Point mutations in a minibinder against the CRP-like protein Clp

The target is the CRP-like protein Clp from Pseudomonadota; the sequence used may be a single domain of it.

Target sequence: MPDGMSPRQNGLLRALPDDELERLLPGLEPIDMPLGQVLYESGSQLRHVYFPTTSIVSLLYVMKDGASAEIAVVGNEGMVGVALFMGGETTTSRSVVQSAGHAYRLKGQFLRDEFTRAASMQYLLLRYTQALLTQMAQTAVCNRHHSIDQQLCRWLLLSLDRLSSNRLTMTQELIANMLGVRREGVTEAAGKLQVDGLIHYNRGHIEVLDRPKLEARSCECYQVVKTEFDRLLPEVNAR
Starting minibinder: SKIIEYLIRQLYYKMEYFLDLVGELLELIHNGDDDDDEEQAEIIIEIKEEAKKIKEIVTEIVLEEEKKQ

Co-folded model of the target and the binder:
Amino acid sequence: MPDGMSPRQNGLLRALPDDELERLLPGLEPIDMPLGQVLYESGSQLRHVYFPTTSIVSLLYVMKDGASAEIAVVGNEGMVGVALFMGGETTTSRSVVQSAGHAYRLKGQFLRDEFTRAASMQYLLLRYTQALLTQMAQTAVCNRHHSIDQQLCRWLLLSLDRLSSNRLTMTQELIANMLGVRREGVTEAAGKLQVDGLIHYNRGHIEVLDRPKLEARSCECYQVVKTEFDRLLPEVNAR
Amino acid sequence: SKIIEYLIRQLYYKMEYFLDLVGELLELIHNGDDDDDEEQAEIIIEIKEEAKKIKEIVTEIVLEEEKKQ
Repeated sequence: MPDGMSPRQNGLLRALPDDELERLLPGLEPIDMPLGQVLYESGSQLRHVYFPTTSIVSLLYVMKDGASAEIAVVGNEGMVGVALFMGGETTTSRSVVQSAGHAYRLKGQFLRDEFTRAASMQYLLLRYTQALLTQMAQTAVCNRHHSIDQQLCRWLLLSLDRLSSNRLTMTQELIANMLGVRREGVTEAAGKLQVDGLIHYNRGHIEVLDRPKLEARSCECYQVVKTEFDRLLPEVNAR
Repeated sequence: SKIIEYLIRQLYYKMEYFLDLVGELLELIHNGDDDDDEEQAEIIIEIKEEAKKIKEIVTEIVLEEEKKQ
């Protein structure tokens, strides 16, 4: 009986030749990804990596006063834990499930062995790392230079690119924490988007009604990130 | 190979420094000091330069792996 779950729902795993994916299958563990689940605490030891399929994970920088700001989102296009294949033992960011769903988990030694085999996984992970660092840089630049309205649009678009739905379940307070801004600013920005007919927001549910107008309302940061992912990882997008 | 292992280690160190720069920028933004605008701009320049160095290392790894084929 199919339940619809497959490693090929993750873009990096899907991009592998069949024989290379077959090598990984014994180690790929399907897991639930409930909202708010912490995959890594800042400074903790990296034991597993995660390939989201229907979930989204936020990578957060934790500030000295304990506040956090999101530096990247990782969904079905990528992998959580990129430092692990480079030989890193700890993480510098906190990783939290932002959108509930599923993922595949892989023990670190399985990933390192596949990475050193110098086959498709090495190529994909190196290019994914470049694209992910572009997202991190662009997120920080966006936080510095762009209005809350623009940051919210970028965040929504990046999140939607990693889902099969136009809908997100998220409170405005949670969005404020992800963007590193005050809740009142998010409420005002979301209200403007709703009045303009770009989104519908109700009781922690956001539905995007007009994606083209949302893209036009966004700053350049969304497109910079999207263009870099498409350039570096055409195999992920080709299917 | 020893060259590939060296390049992967350099990639890791560059990624860690890149993330340190991102963290410094986010700390300055979070604290909201008016006098920090020039410092923030300088960090952004450094972040972009480190991204270029990381790109170069990835390119070298790919080229070294192609030589082994």

Every structure and every binding effect described here is a computational prediction, and none has been checked by experiment.

Trial 1 makes three mutations in the starting design: Y12S, I44Y and E65S. Tyr12, on the binder's first helix, packs on the target's Met86 and Gly88. Ile44, on the second helix, packs on the target's Val141, and Glu65, further along that helix, hydrogen-bonds to the target's Gln122 and packs on it. With all three changed, the modelled interface deteriorates, and the starting design remains the best design so far. Ser12 keeps Met86 but loses Gly88, Tyr44 adds the target's Ala137 to Val141, and Ser65 keeps only the hydrogen bond. Serine is much smaller than tyrosine or glutamate, so lost packing at 12 and 65 may be to blame, though the three effects cannot be separated.

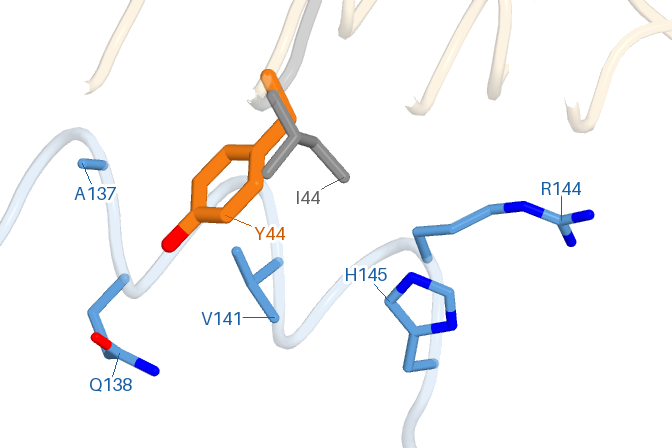
Close-up of I44Y, with the old side chain in gray, the new one in orange and the target's residues, including Ala137, Val141 and Arg144, in blue. The close-ups each come from a single predicted structure, whose polar contacts are dashed; the description keeps to bonds found in a majority of the models.

Trial 2 returns to the starting design and combines M15V with V62F. Met15, on the first helix, packs on the target's Ala83, Met86 and Leu133. Val62, near the end of the second helix, has no steady contact with the target. The modelled interface improves, and this double mutant becomes the best design so far. Val15 gives up Ala83 but holds Met86 and Leu133, while Phe62 now packs on the target's Tyr123, Leu126 and Arg127. A large aromatic side chain reaching a surface that valine left untouched is the likelier source of the gain, but neither mutation is tested alone.

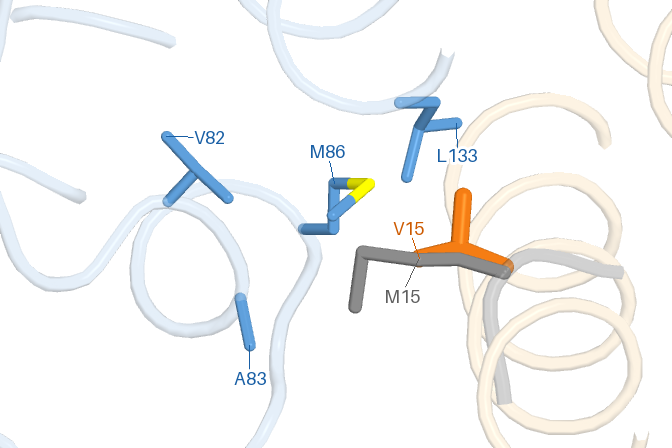
Close-up of M15V, with the target's Ala83, Met86 and Leu133.

Trial 3 builds on that design with I8V and E27D, both on the first helix. Ile8 packs on the target's Met86. Glu27 does several jobs: it hydrogen-bonds to Tyr61 and to the backbone of Lys64, and it packs on Tyr61, Met63 and Lys64, all on the target. The modelled interface deteriorates, so neither mutation is kept. Val8 still packs on Met86 and also meets the target's Phe115, whereas Asp27 retains only Tyr61. Aspartate carries the same charge as glutamate on a shorter side chain, so lost reach at position 27 is a reasonable explanation.

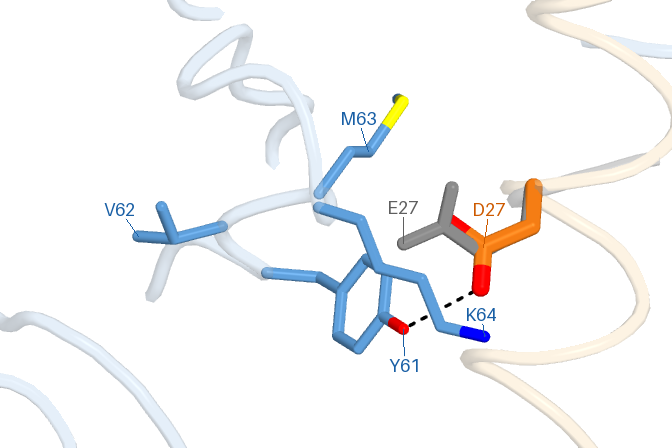
Close-up of E27D, with the target's Tyr61, Met63 and Lys64.

Trial 4 is a single mutation, H30K. His30, towards the end of the first helix, packs on the target's Met63 and hydrogen-bonds to Asp65 in a neighbouring loop. The modelled interface deteriorates sharply, and the best design so far stands. Lys30 still packs on Met63, but the hydrogen bond to Asp65 is gone. That loss points in the right direction, yet a positive lysine might have been expected to suit an aspartate, and the contacts alone do not account for so large a drop.

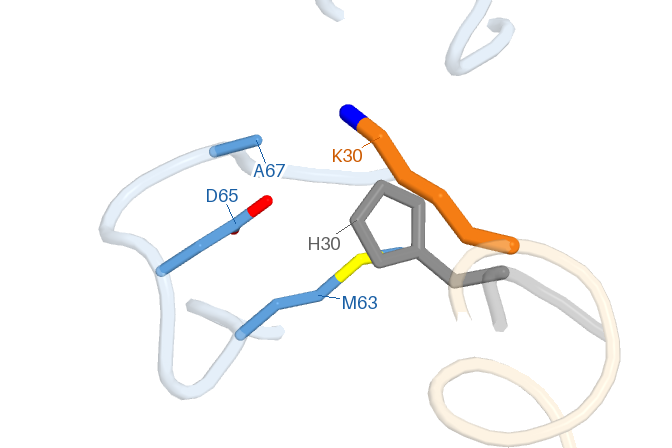
Close-up of H30K, with the target's Met63 and Asp65.

Trial 5 is also a single mutation, K55F. Lys55, midway along the second helix, makes no favourable contact; it simply lies near the target's Arg231, which carries the same positive charge. The modelled interface deteriorates sharply, and the mutation is dropped. Removing the like charge brings no predicted benefit, and Phe55 only grazes the target's Gln130. A greasy aromatic ring with so little to pack against probably fits poorly here, although the contacts do not explain the size of the effect.

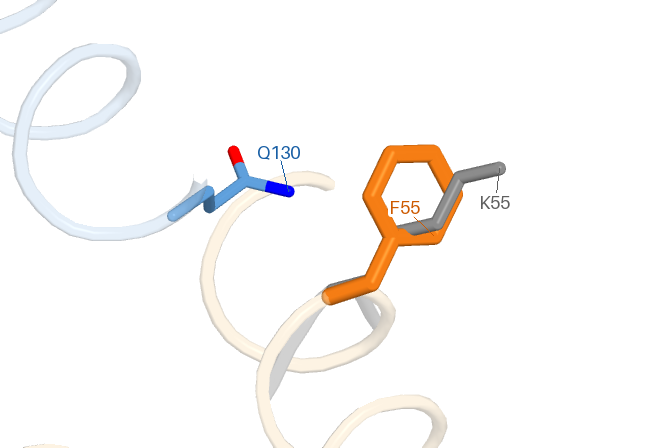
Close-up of K55F, with the target's Gln130.

Trial 6 brings together L25M, F62Y and E65K. Leu25, on the first helix, packs on the target's Ala140. Phe62 packs on Tyr123, Leu126 and Arg127, and Glu65 hydrogen-bonds to Gln122. The modelled interface deteriorates, and the best design so far is unchanged. Met25 keeps Ala140 and adds the target's Arg144, but Tyr62 is left with Tyr123 alone, and Lys65 trades its hydrogen bond for packing on Ala119. The added polarity of tyrosine may suit the greasy surface around Leu126 less well, though the trial does not isolate that mutation.

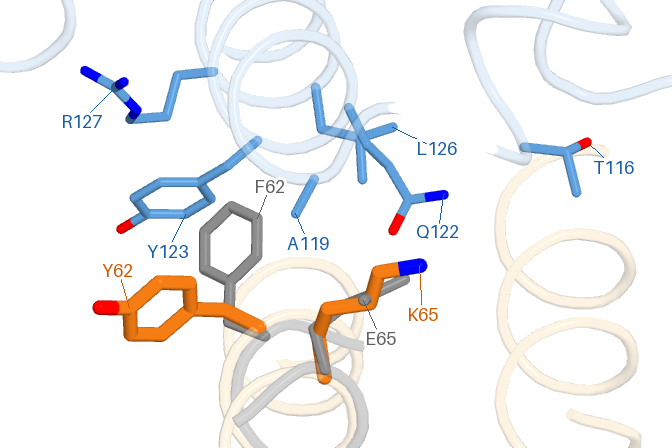
Close-up of F62Y and E65K, with the target's Ala119, Gln122, Tyr123, Leu126 and Arg127.

Trial 7 changes position 65 by itself, with E65I. The glutamate being replaced has one contact, its hydrogen bond to the target's Gln122. The modelled interface improves, and E65I is carried forward as part of the new best design so far. Ile65 packs on the target's Ala119, Gln122 and Tyr123. Since this is the only mutation, the predicted gain belongs to it, and the likely reason is that an uncharged, greasy side chain suits a patch lined by an alanine and a tyrosine.

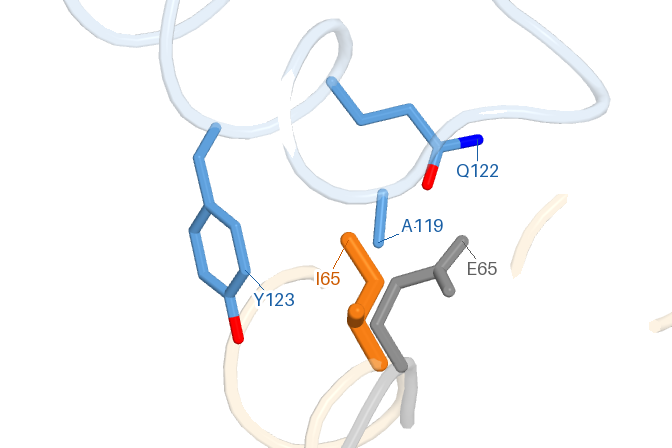
Close-up of E65I, with the target's Ala119, Gln122 and Tyr123.

Trial 8 pairs R9L with H30K, the latter now placed in the newer design. Arg9, near the start of the first helix, has no steady contact with the target; His30 still packs on Met63 and hydrogen-bonds to Asp65. The modelled interface deteriorates sharply, and both mutations are discarded. Leu9 makes only marginal contact with the target's Met86, and Lys30 again keeps Met63 while losing Asp65. Elsewhere, the binder's Tyr12 and Glu16 pick up hydrogen bonds in the target's loop at Thr90 and Thr91, but Leu26 and Glu27 let go of Tyr61. The result agrees with the earlier H30K trial, and the lost hydrogen bond remains the most plausible contributor.

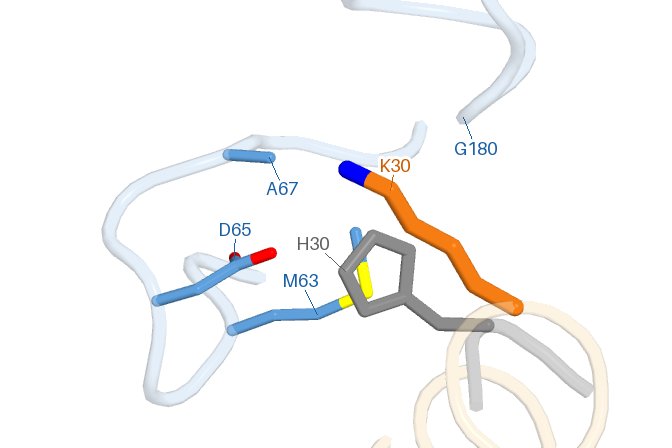
Close-up of H30K in the trial 8 design, with the target's Met63 and Asp65.

Trial 9 introduces K48F and T59D on the second helix, at two positions with no steady contact to the target. The modelled interface is essentially unchanged, so the best design so far stays in place. Phe48 now packs on the target's Ala137 and Val141, while Asp59 still touches nothing. Phenylalanine plainly finds a greasy surface, but the contacts do not say why this brings no overall gain, or whether T59D offsets it.

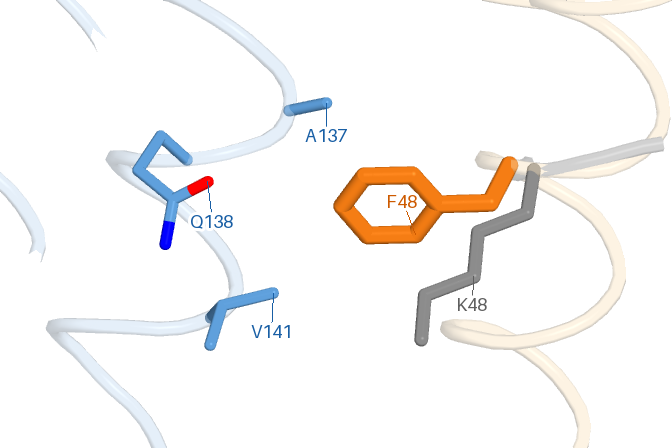
Close-up of K48F, with the target's Ala137 and Val141.

Trial 10 uses K48F again, this time with I44L and A51K. Ile44 packs on the target's Val141, while Lys48 and Ala51 have no steady contact. The modelled interface improves, and all three mutations are carried forward in the new best design so far. Leu44 keeps Val141, Phe48 packs on Ala137 and Val141 as before, and Lys51 hydrogen-bonds to the target's Thr134 while packing on Thr134 and Ala137. Lysine's long, polar-tipped side chain may help by reaching a threonine that alanine could not, but the trial does not separate it from its partners.

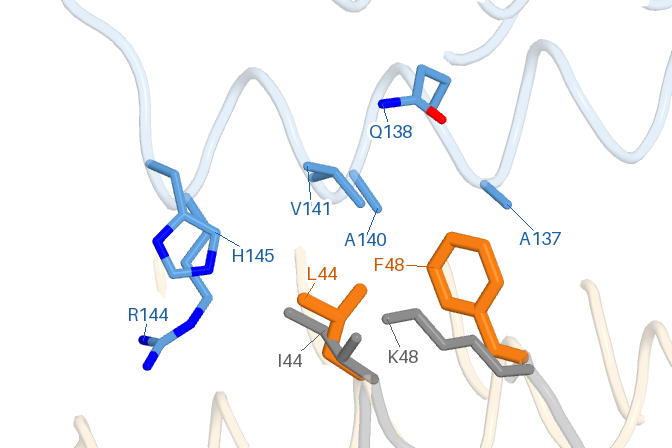
Close-up of I44L and K48F, with the target's Ala137, Ala140, Val141 and Arg144.

Trial 11 makes E16D and F18G on the first helix. Glu16 only brushes the target's Thr92, whereas Phe18 packs on Leu133, Met136 and Ala137. The modelled interface deteriorates sharply, and the best design so far is retained. Asp16 touches Thr92 as lightly as before, but Gly18 has no steady contact at all. Glycine has no side chain to fill the space the ring occupied, so F18G is the probable cause, though it is not tested alone.

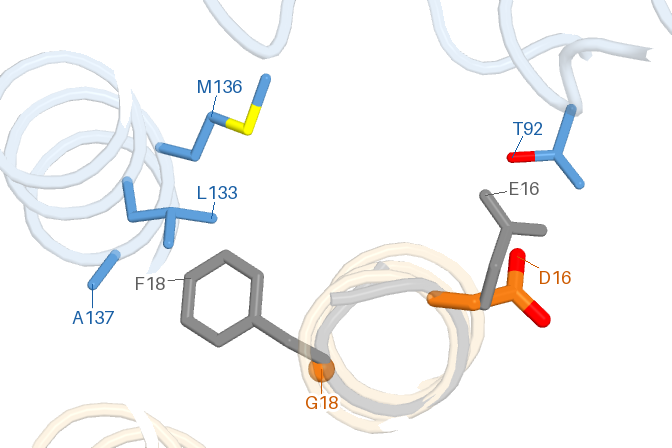
Close-up of F18G and E16D, with the target's Thr92, Leu133, Met136 and Ala137.

Trial 12 alters the second helix with E46Q, F48L and I57F. Glu46 and Ile57 have no steady contact with the target, and Phe48 packs on Ala137 and Val141. The modelled interface comes out about level, and the mutations are not adopted. Leu48 makes only slight contact with Ala137, and Gln46 and Phe57 remain without contacts. Small shifts elsewhere, such as the binder's Ile8 gaining Leu126 as Ile61 loses it, may balance the weaker packing of the smaller leucine.

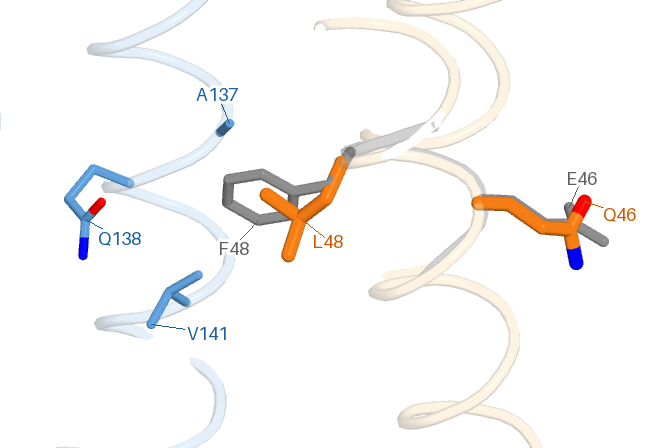
Close-up of F48L and E46Q, with the target's Ala137 and Val141.

Trial 13 combines L11W, G23M and F48W. On the first helix, Leu11 packs on the target's Met86 and Gly23 lightly touches Tyr61; on the second, Phe48 packs on Ala137 and Val141. The modelled interface deteriorates, and the best design so far holds. Yet Trp11 reaches Phe85, Met86, Leu126 and Thr129, Met23 packs on Tyr61 and Thr92, and Trp48 keeps both of its partners. Against this, Ile8, Leu25 and Val58 lose contacts with Met86, Ala140 and Gln130. The larger side chains may disturb neighbouring packing, but which of them matters is unclear.

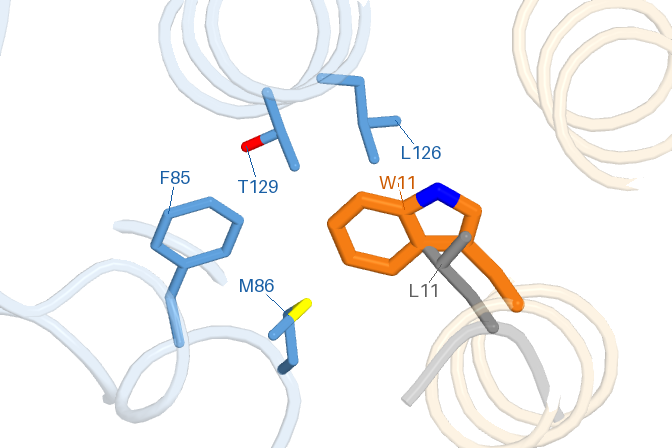
Close-up of L11W, with the target's Phe85, Met86, Leu126 and Thr129.

Trial 14 revisits position 15 with a single mutation, V15F. Val15 packs on the target's Met86 and Leu133. The modelled interface barely changes, and valine stays. Phe15 spreads over Val82, Ala83, Met86 and Leu133, all on the target. The extra size wins contacts without a predicted advantage, and the contacts do not show what cancels them.

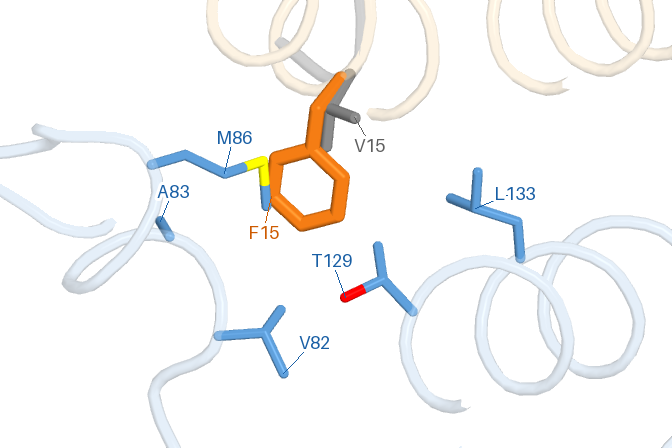
Close-up of V15F, with the target's Val82, Ala83, Met86 and Leu133.

Trial 15 makes L26Y, I47F and K55L together. Leu26, on the first helix, packs on the target's Tyr61 and Asn143; Ile47, on the second, packs on Ala137; Lys55 lies near the like-charged Arg231. The modelled interface deteriorates sharply, and the best design so far is kept. The prediction no longer places the binder reliably, so no new contacts can be read. Two of the mutations enlarge side chains already in contact, which may crowd the interface, but the trial cannot assign blame.

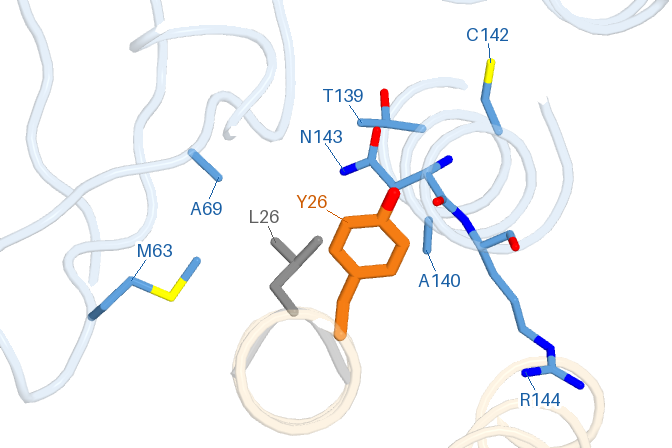
Close-up of L26Y, with the variant laid onto the earlier design's pose, near the target's Ala140, Asn143 and Arg144.

The best design overall is therefore the one from trial 10, carrying M15V, V62F, E65I, I44L, K48F and A51K. Its interface is modelled with confidence, and its predicted binding is far better than that of the starting design.

Final design: SKIIEYLIRQLYYKVEYFLDLVGELLELIHNGDDDDDEEQAEILIEIFEEKKKIKEIVTEIFLEIEKKQ

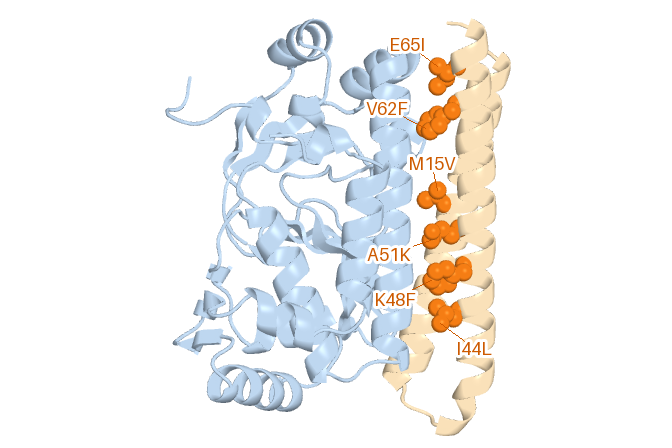
The whole final complex, with the target in pale blue, the binder in pale orange and the side chains that differ from the start as orange spheres.

Taken together, the predictions favor a binder that lays two helices across the target's helical surface and fills it with greasy side chains of fitting size. Phe18 covers Leu133, Met136 and Ala137, and its loss accompanies a sharp decline. Near the end of the second helix, Phe62 and Ile65 cover the surface around Tyr123. The case for isoleucine at 65 is the firmest, because that mutation is tested alone; serine and lysine there appear only in poorer combinations. Position 15 accepts valine or phenylalanine about equally.

Polar side chains matter where they have a definite partner. The predictions favor His30 for Asp65, with lysine a poor substitute, and Glu27 for Tyr61 and Lys64, where the shorter aspartate looks weaker, though it is tested only alongside I8V. Lys51, facing Thr134, belongs to an improved combination but is unproven alone. Asp37 and Gln40 both engage Arg144 and are never varied.

The main things to avoid are a greasy replacement for Lys55, emptying position 18, and assuming that more contacts mean better binding: larger side chains at 11, 15, 23 and 48 gain or keep contacts without a predicted benefit in the trials that introduce them, except where K48F arrives together with I44L and A51K.